Designing a nanobody against a winged helix-turn-helix domain

The target was a winged helix-turn-helix domain-containing protein from Clostridioides mangenotii, possibly just one domain of it, with this sequence: MELVSGNDVYNNLITAINSNKDRPKLLKSILNYVESVNSTTFSKRGLTIDISKQETKFKKYEIKLTETEFNLLKFFMQNENRILTIEEISANVWGSEYYSNTNVVSVYVSYLRNKIDKKLDVKFIHTIGKRGYMFK

The starting binder was a nanobody of 120 residues: QVQLQESGGGLVQPGGSLRLSCTASESSSNILLMGWYRQISGKERELVARIMIFNNGPDYSDSVKGRFTITRDNTKNTVYLQMNSLKRGDTAVYYCNAVRLLSDETGEIWGQGTQVTVSS

In silico complex, binder last:
């Protein structure tokens, strides 16, 4: 997922409205803007998170995660289909690359795997050698 | 070998408080996490709270958030669980847990458990 500044997107839309150049393209841009600033849910193959409620579900069934486990899953789902390094995960979930916490990342990935992959008999979280992890 | 010594369990009325403590038998810089799990009769052991040693950051289950507080005394290698506003559903055996790094793999250490009973 790509984050775009709300002010920049909003100002670009106002400029396009004033120019009156392309109403169908403008409408599509407005819809994309609304979705980008209001996205509070992410879904993949039945697994869904709601960021505003800090809720995790598989289909209809709630999955109870701690705050740190939820933040880890959120980071994975926001960055699906690419390799996430230990340093990236540490920086975004724990706020620093510099801690000796690379083993804490693997421990929390194991906690997530136990609650999601193993419990649901699905594989979402993949170990990519020594490079890190991928959510797919 | 690291062993965990727990204390502080007991019988308390609903709304009451207890404080559990857990001390690791030796100071070890390879402990990554310490915390508490509980086993309610007839159910699987579940996380209550854990603390990340490198920044003392706490992590709680939803069922105890706001009522329980985990803290660490760095000088005594001891972790405390302050349990307030206790409910009958908190009745369980509470187990101290530690996660260590051993030669690029992790290992878990468990205490023997302490009974907490909430009853009136």
């Amino acid at each position: 997922m790509e984050l775009v500044s709300g002010n920049d997107v909003y100002n670009n839309l106002i400029t396009a409205i004033n120019s009156n150049k392309d109403r169908p393209k403008l409408l599509k841009s407005i819809l994309n803007y609304v979705e980008s600033v209001n996205s509070t849910t992410f879904s993949k193959r039945g697994l869904t998170i709601d960021i505003s409620k800090q809720e995790t579900k598989f289909k209809k069934y709630e999955i109870k995660l701690t705050e740190t486990e939820f933040n880890l899953l959120k980071f994975f789902m926001q960055n699906e289909n690419r390799i996430l390094t230990i340093e990236e995960i540490s920086a975004n979930v724990w706020g620093s690359e510099y801690y000796s916490n690379t083993n804490v990342v693997s421990v929390y990935v194991s906690y997530l795997r136990n609650k999601i992959d193993k419990k649901l008999d699905v594989k979402f979280i993949h170990t990519i050698g020594k490079r890190g992890y991928m959510f797919k | 070998q690291v062993q965990l010594q727990e204390s502080g369990g007991g019988l308390v009325q609903p709304g009451g408080s207890l404080r559990l403590s857990c001390t690791a038998s030796e100071s070890s810089s390879n402990i990554l996490l310490m915390g508490w799990y509980r086993q309610i009769s007839g159910k699987e052991r579940e996380l209550v709270a854990r603390i990340m040693i490198f920044n003392n950051g706490p992590d709680y289950s939803d069922s105890v958030k706001g009522r329980f507080t985990i803290t660490r005394d760095n000088t005594k290698n001891t972790v405390y669980l302050q349990m307030n506003s206790l409910k009958r559903g908190d009745t369980a055996v509470y187990y101290c847990n530690a996660v260590r790094l051993l030669s690029d793999e992790t290992g878990e250490i468990w205490g023997q458990g302490t009974q907490v009973t909430v009853s009136s």

Residues are numbered sequentially along each chain, not by an antibody scheme. All structures and binding effects here are model predictions, and experiments might show otherwise.

The starting site was mainly helical. Its polar end comprised the target's Thr66, Glu67, Thr68 and Glu69, met by Arg50 and Asp59 in the nanobody's CDR2 loop and by framework Lys65. Beside it lay a largely hydrophobic surface formed by the target's Trp94, Val104, Val107, Tyr108 and Tyr111, with Asn103 at its edge. Each round tested replacements in the best design so far, called the incumbent.

Round 1 put phenylalanine in place of Leu32 and histidine in place of Leu33 in the binder's CDR1, and tyrosine in place of Phe54 in CDR2. Leu32 had touched the target's Asn103, Leu33 its Val107, Tyr108 and Tyr111, and Phe54 its Trp94, Asn101 and Val104. With these introduced, the prediction was much looser binding. The variant could not be placed reliably on the target. A polar histidine may have suited Leu33's hydrophobic surroundings poorly, but any of the replacements could have been responsible.

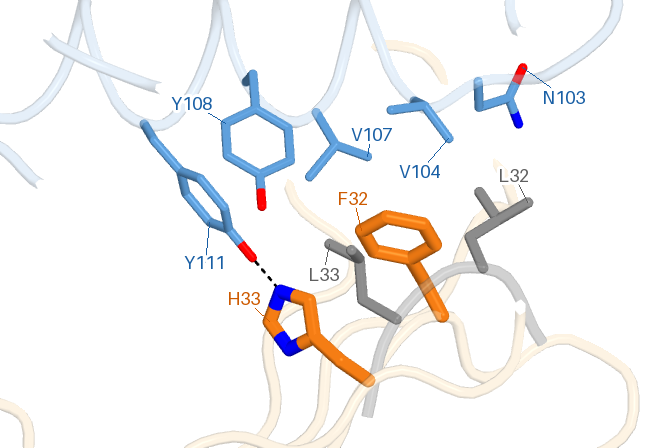
Histidine in place of Leu33 and phenylalanine in place of Leu32 near the target's Asn103, Val107, Tyr108 and Tyr111, with old side chains gray, new ones orange and target residues blue. Here and below, any dashes link polar atoms that lie close in one sampled model; the discussion ignores those that don't recur across predictions.

Round 2 gave the binder threonine in place of Arg50, arginine in place of Met52 in CDR2, and tyrosine in place of Leu101 in CDR3. Arg50 had formed a salt bridge with the target's Glu69, hydrogen-bonded to Tyr108 and rested against Tyr108 and Tyr111. Met52 had touched the target's Trp94, and Leu101 its Asn103. The combination appeared highly detrimental to predicted binding, and no dependable complex emerged. Threonine, short and uncharged, could not have kept the salt bridge, though that was only one possible cause.

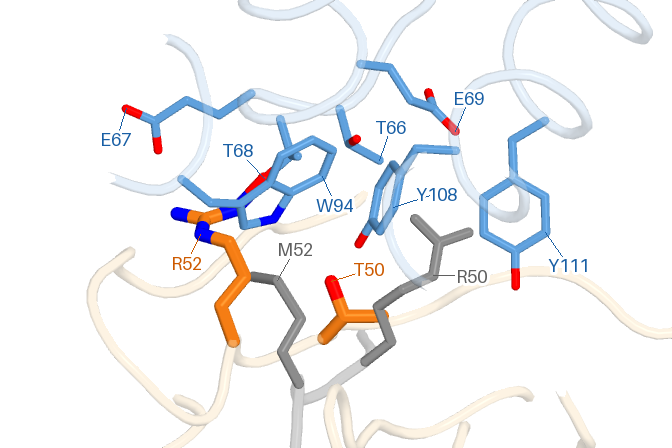
Arginine in place of Met52 and threonine in place of Arg50, with the target's Glu69, Trp94, Tyr108 and Tyr111.

Round 3 isolated arginine in place of the binder's Met52, the neighbor of the target's Trp94. With this alone on the binder, predicted binding was far down on the incumbent. Again the binder's position was uncertain. A long, charged side chain was probably hard to accommodate on this nonpolar surface, and it might have sufficed to explain the previous round.

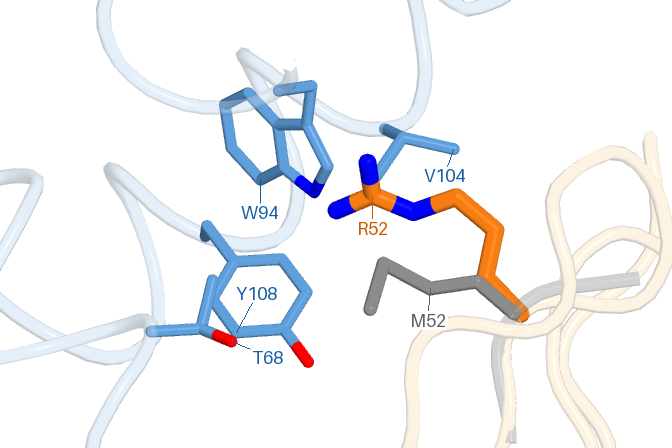
Arginine in place of Met52, laid onto the earlier design's pose, near the target's Trp94, Val104 and Tyr108.

Round 4 combined phenylalanine in place of Leu32, histidine in place of Arg50 and serine in place of Asp59. The binder's Leu32 had touched the target's Asn103, and Arg50 had paired with its Glu69. Asp59 had hydrogen-bonded to the target's Thr66, Thr68 and Tyr108, and to the backbone of Thr68. Against the incumbent, this set likely lost on predicted binding by a wide margin. There was no trustworthy structure to inspect, but shortening both charged side chains plausibly dismantled the polar end of the interface.

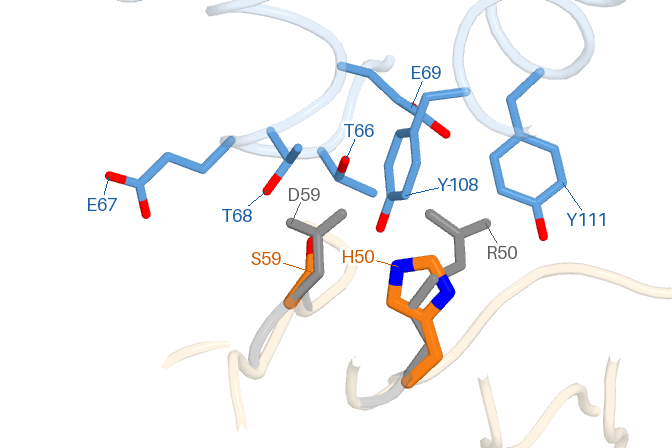
Histidine in place of Arg50 and serine in place of Asp59, laid onto the earlier design's pose, beside the target's Thr66, Thr68, Glu69 and Tyr108.

Round 5 tested only isoleucine in place of the binder's Asp59, which had bonded to the target's Thr66, Thr68 and Tyr108. This was expected to weaken binding greatly. The variant found no convincing position on the target. A carboxylate accepts hydrogen bonds from hydroxyls and backbone amides, whereas isoleucine's side chain accepts none, so the target's polar groups were probably left without a partner.

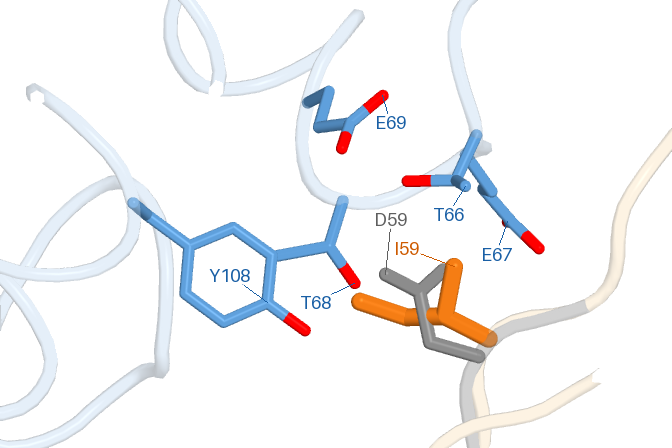
Isoleucine in place of Asp59, laid onto the earlier design's pose, facing the target's Thr66, Thr68 and Tyr108.

Round 6 put valine in place of the binder's Met52, still lying against the target's Trp94. When binding was assessed, the variant was predicted to bind more strongly than the incumbent, and it took over. Val52 touched the target's Val104. Valine stays nonpolar, unlike arginine, and is shorter and less flexible than methionine, so it may have fitted this hydrophobic spot with less crowding.

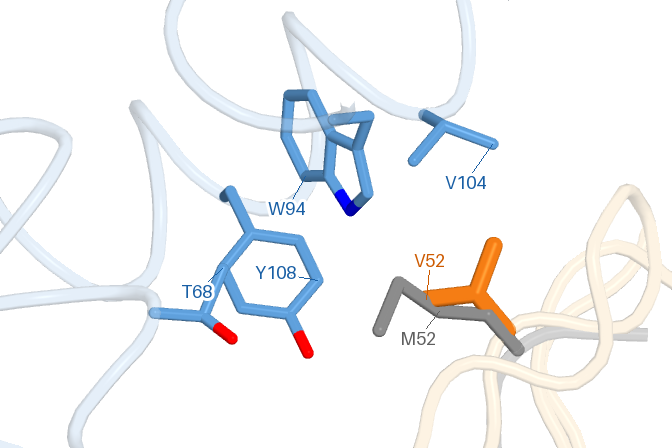
Valine in place of Met52, with the target's Trp94, Val104 and Tyr108.

Round 7 gave the binder aspartate in place of Leu32, serine in place of Gly57 in CDR2, and glycine in place of Leu101. Both leucines had touched the target's Asn103, Leu32 also reaching Val104, while Gly57 had no lasting contact. Introducing these gave tighter predicted binding, and all three were carried forward. Asp32 hydrogen-bonded to the target's Thr102 and the backbone of Asn103, Gly101 bonded to Asn103 through its own backbone, and Ser57 grazed Trp94. The binder's Leu33 gained the target's Val104, while Arg50 lost hold of Tyr108. This polar edge probably preferred hydrogen-bonding partners to leucines, although no replacement could be credited individually.

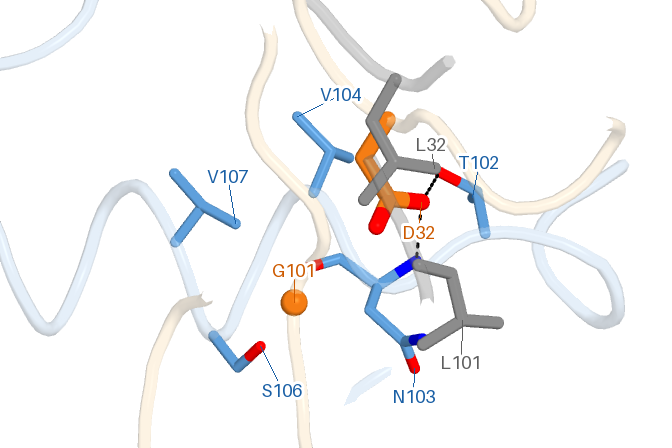
Aspartate in place of Leu32 and glycine in place of Leu101, around the target's Thr102, Asn103 and Val104.

Round 8 tried tryptophan in place of the binder's Phe54, which by then lay against the target's Tyr98. The replacement appeared inconsequential for predicted binding, so phenylalanine stayed. The larger ring touched the target's Glu97, Tyr98 and Tyr99. This loop seemed to have room for either aromatic, and wider contact did not earn a better prediction.

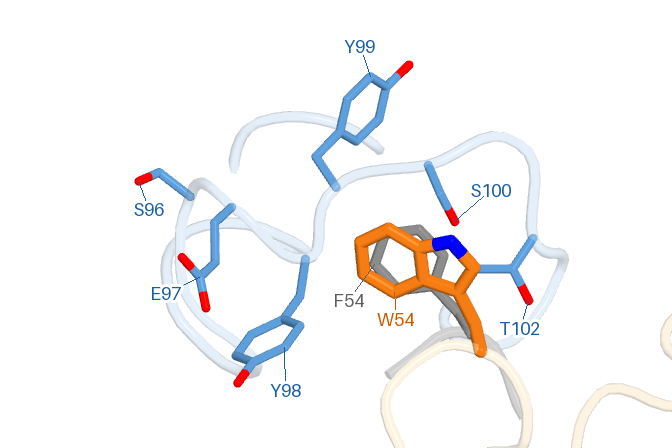
Tryptophan in place of Phe54, alongside the target's Glu97, Tyr98 and Tyr99.

Round 9 put phenylalanine in place of Asn55 in CDR2, glutamate in place of Asp59 and leucine in place of Gly101. Asn55 had brushed the target's Trp94, Asp59 had bonded to its Thr66, Thr68 and Tyr108, and Gly101 to its Asn103. With these on the binder, predicted binding fell far below the incumbent's. Phe55 met the target's Trp94 and Ser96, and Glu59 kept aspartate's hydrogen bonds, but Leu101 touched Asn103 without the backbone bond. The binder's Arg50 regained Tyr108, while its Asp32, Leu33 and Lys65 lost their links to the target's Thr102, Val104 and Glu67, respectively. The bulkier side chains may together have nudged the binder out of register.

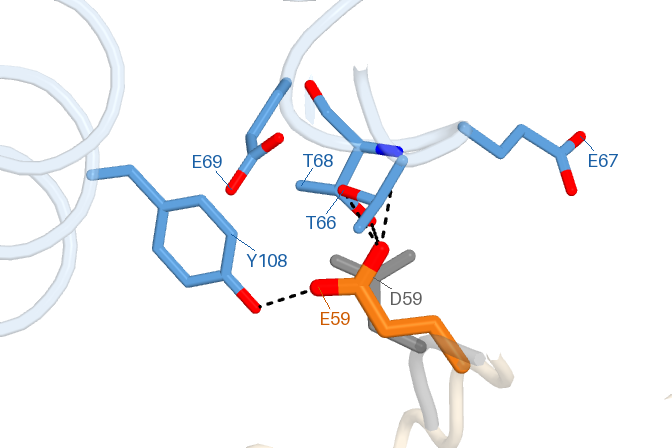
Glutamate in place of Asp59, with the target's Thr66, Glu67, Thr68 and Tyr108.

Round 10 gave the binder tyrosine in place of Leu33, serine in place of Asn55 and glutamate in place of Asp59. Leu33 had nestled among the target's Val104, Val107, Tyr108 and Tyr111, Asn55 had skimmed Trp94, and Asp59 had held its hydrogen bonds around Thr68. Against the incumbent, the variant likely lost heavily on predicted binding, and its placement was unreliable. Since Glu59 had allowed a defined complex in round 9, crowding by Tyr33 was a reasonable but unproven suspect.

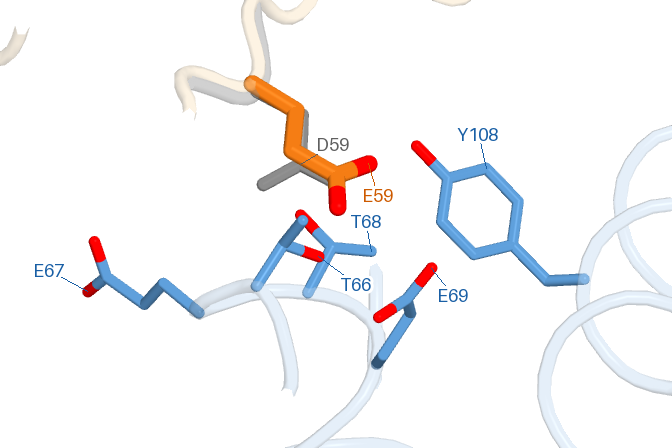
Glutamate in place of Asp59, laid onto the earlier design's pose, near the target's Thr66, Thr68 and Tyr108.

Round 11 put leucine in place of the binder's Val52, threonine in place of Asn55, and phenylalanine in place of Leu102 in CDR3. Val52 had touched the target's Trp94 and Val104, while Asn55 and Leu102 had only skirted its Trp94 and Ser106, respectively. The set was expected to weaken binding severely. Leu52 added contact with the target's Tyr99, Thr55 hydrogen-bonded to it, and the backbones of the binder's Phe102 and Ser103 bonded to the target's Asn103. However, the binder's Asp32 lost its bond to Thr102 and its close fit against Asn103, and Leu33 lost Val104. These CDR1 losses echoed round 9, but the mixed contacts did not clearly explain so large a drop.

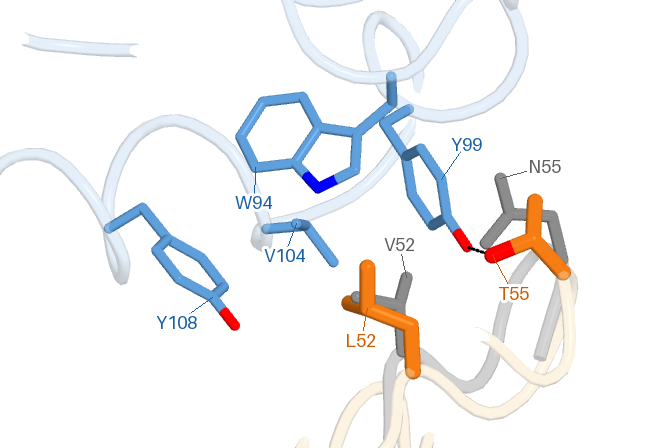
Leucine in place of Val52 and threonine in place of Asn55, beside the target's Trp94, Tyr99 and Val104.

Round 12 combined lysine in place of Arg50, tyrosine in place of Phe54 and proline in place of Asp59. The binder's Arg50 had engaged the target's Glu69 and Tyr111, Phe54 its Tyr98, and Asp59 its Thr66, Thr68 and Tyr108. On assessment, the variant was predicted to bind far less strongly than the incumbent, with no credible arrangement of the complex. Proline, like isoleucine, lacks side-chain hydrogen bonding and was the likeliest cause, which left lysine and tyrosine unjudged.

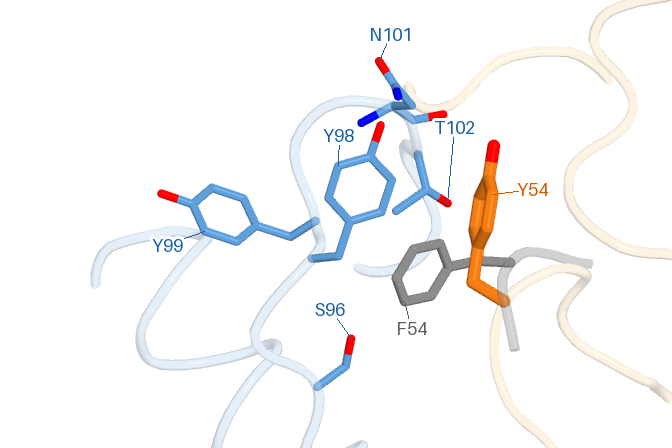
Tyrosine in place of Phe54, laid onto the earlier design's pose, near the target's Tyr98, Tyr99 and Thr102.

Round 13 put serine in place of Arg100 in the binder's CDR3, a residue in only glancing contact with the target's Val107. Introducing it gave steady predicted binding, and arginine was retained. Ser100 was just as peripheral, though the binder's Phe54 picked up the target's Val104. Neither length nor charge seemed to matter much here.

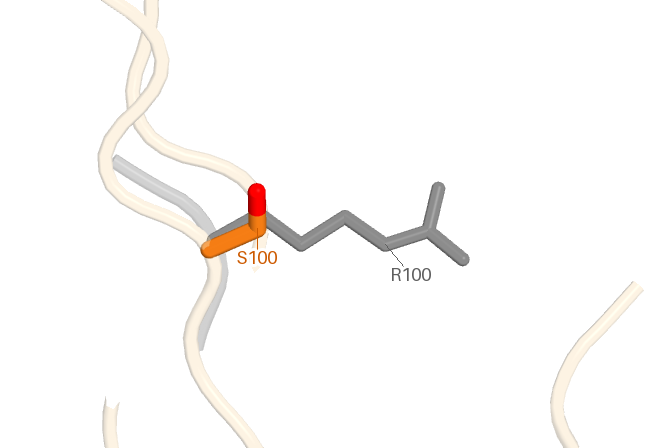
Serine in place of Arg100, with no target residue close enough to be drawn.

Round 14 changed the binder's CDR3, with tyrosine in place of Leu102, tyrosine in place of Thr106 and glutamate in place of Gly107. Leu102 had grazed the target's Ser106, Thr106 had touched its Val107, and Gly107 had no stable partner. The trio appeared beneficial to predicted binding and became the incumbent. Tyr102 bonded through its backbone to the target's Ser106. Tyr106 lay along the target's Val107, Ser110 and Tyr111 and hydrogen-bonded to Asn114, while Glu107 made no steady contact. The binder's unchanged Asp104 gained a salt bridge with the target's Arg113, and Arg50 and Phe54 added contacts with Tyr108 and Val104, respectively. The loop as a whole had probably settled better along the helix.

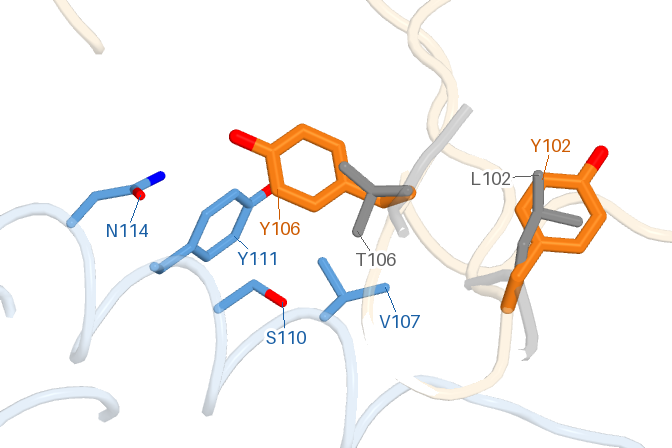
Tyrosines in place of Thr106 and Leu102, with the target's Val107, Ser110, Tyr111 and Asn114.

Round 15 tried isoleucine in place of the binder's Tyr106, which had spanned the target's Val107, Ser110, Tyr111 and Asn114. With this on the binder, predicted binding was roughly flat against the incumbent, so tyrosine stayed. Ile106 touched only the target's Val107, and the binder's Leu33 and Arg50 lost contact with Val104 and Tyr108, respectively. The contacts did not explain the tie, but it suggested that the tyrosine's ring and hydrogen bond were not essential to the previous gain.

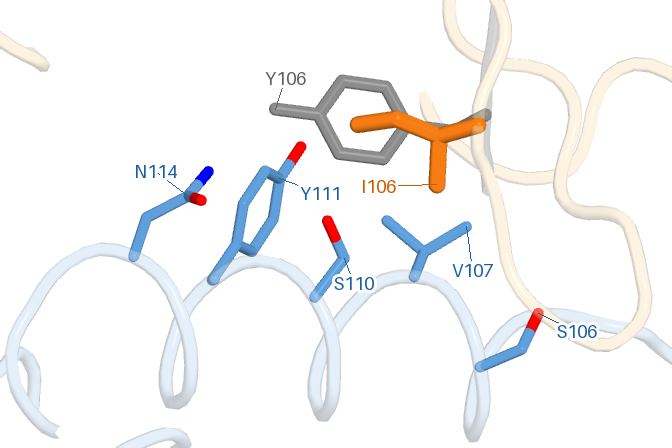
Isoleucine in place of Tyr106, near the target's Val107, Ser110, Tyr111 and Asn114.

The best design overall came from round 14. It had a confidently modelled interface and was predicted to bind far better than the starting nanobody. It carried the new residues Asp32, Val52, Ser57, Gly101, Tyr102, Tyr106 and Glu107: QVQLQESGGGLVQPGGSLRLSCTASESSSNIDLMGWYRQISGKERELVARIVIFNNSPDYSDSVKGRFTITRDNTKNTVYLQMNSLKRGDTAVYYCNAVRGYSDEYEEIWGQGTQVTVSS

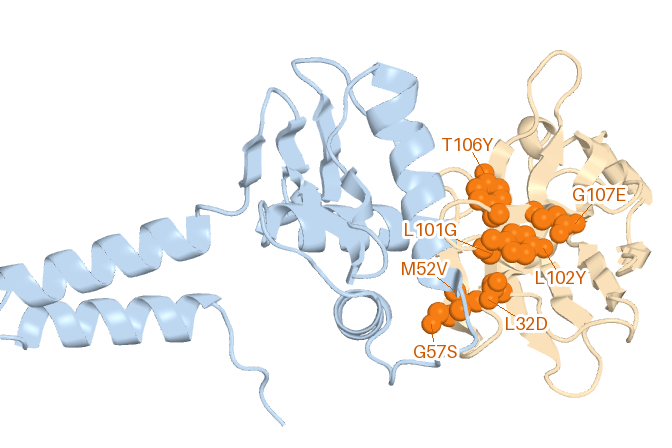
The whole final complex, with the target pale blue, the binder pale orange and the side chains that differ from the start as orange spheres.

At the polar end of the site, the predictions favored keeping the binder's Asp59 against the target's Thr66, Thr68 and Tyr108, flanked by salt bridges from Arg50 to the target's Glu69 and from Lys65 to its Glu67. In the middle, they favored modest nonpolar side chains: the binder's Val52 against the target's Trp94 and Val104, and Leu33 among its Val104, Val107, Tyr108 and Tyr111. The evidence was firmest for binder positions 52 and 59, since Leu33 and Arg50 were only replaced in combinations and Lys65 never was.

At the edges, the predictions favored Asp32 and Gly101 on the binder as hydrogen-bonding partners around the target's Thr102 and Asn103, and a CDR3 reaching the target's Ser106 and Arg113, though these gains came from grouped replacements. The binder tolerated phenylalanine or tryptophan at 54, arginine or serine at 100, and tyrosine or isoleucine at 106. The clearest things to avoid were arginine at binder position 52 and a nonpolar side chain at 59, and combinations that loosened CDR1's hold on the target's Thr102 and Val104 were also disfavored, even when they added contacts elsewhere.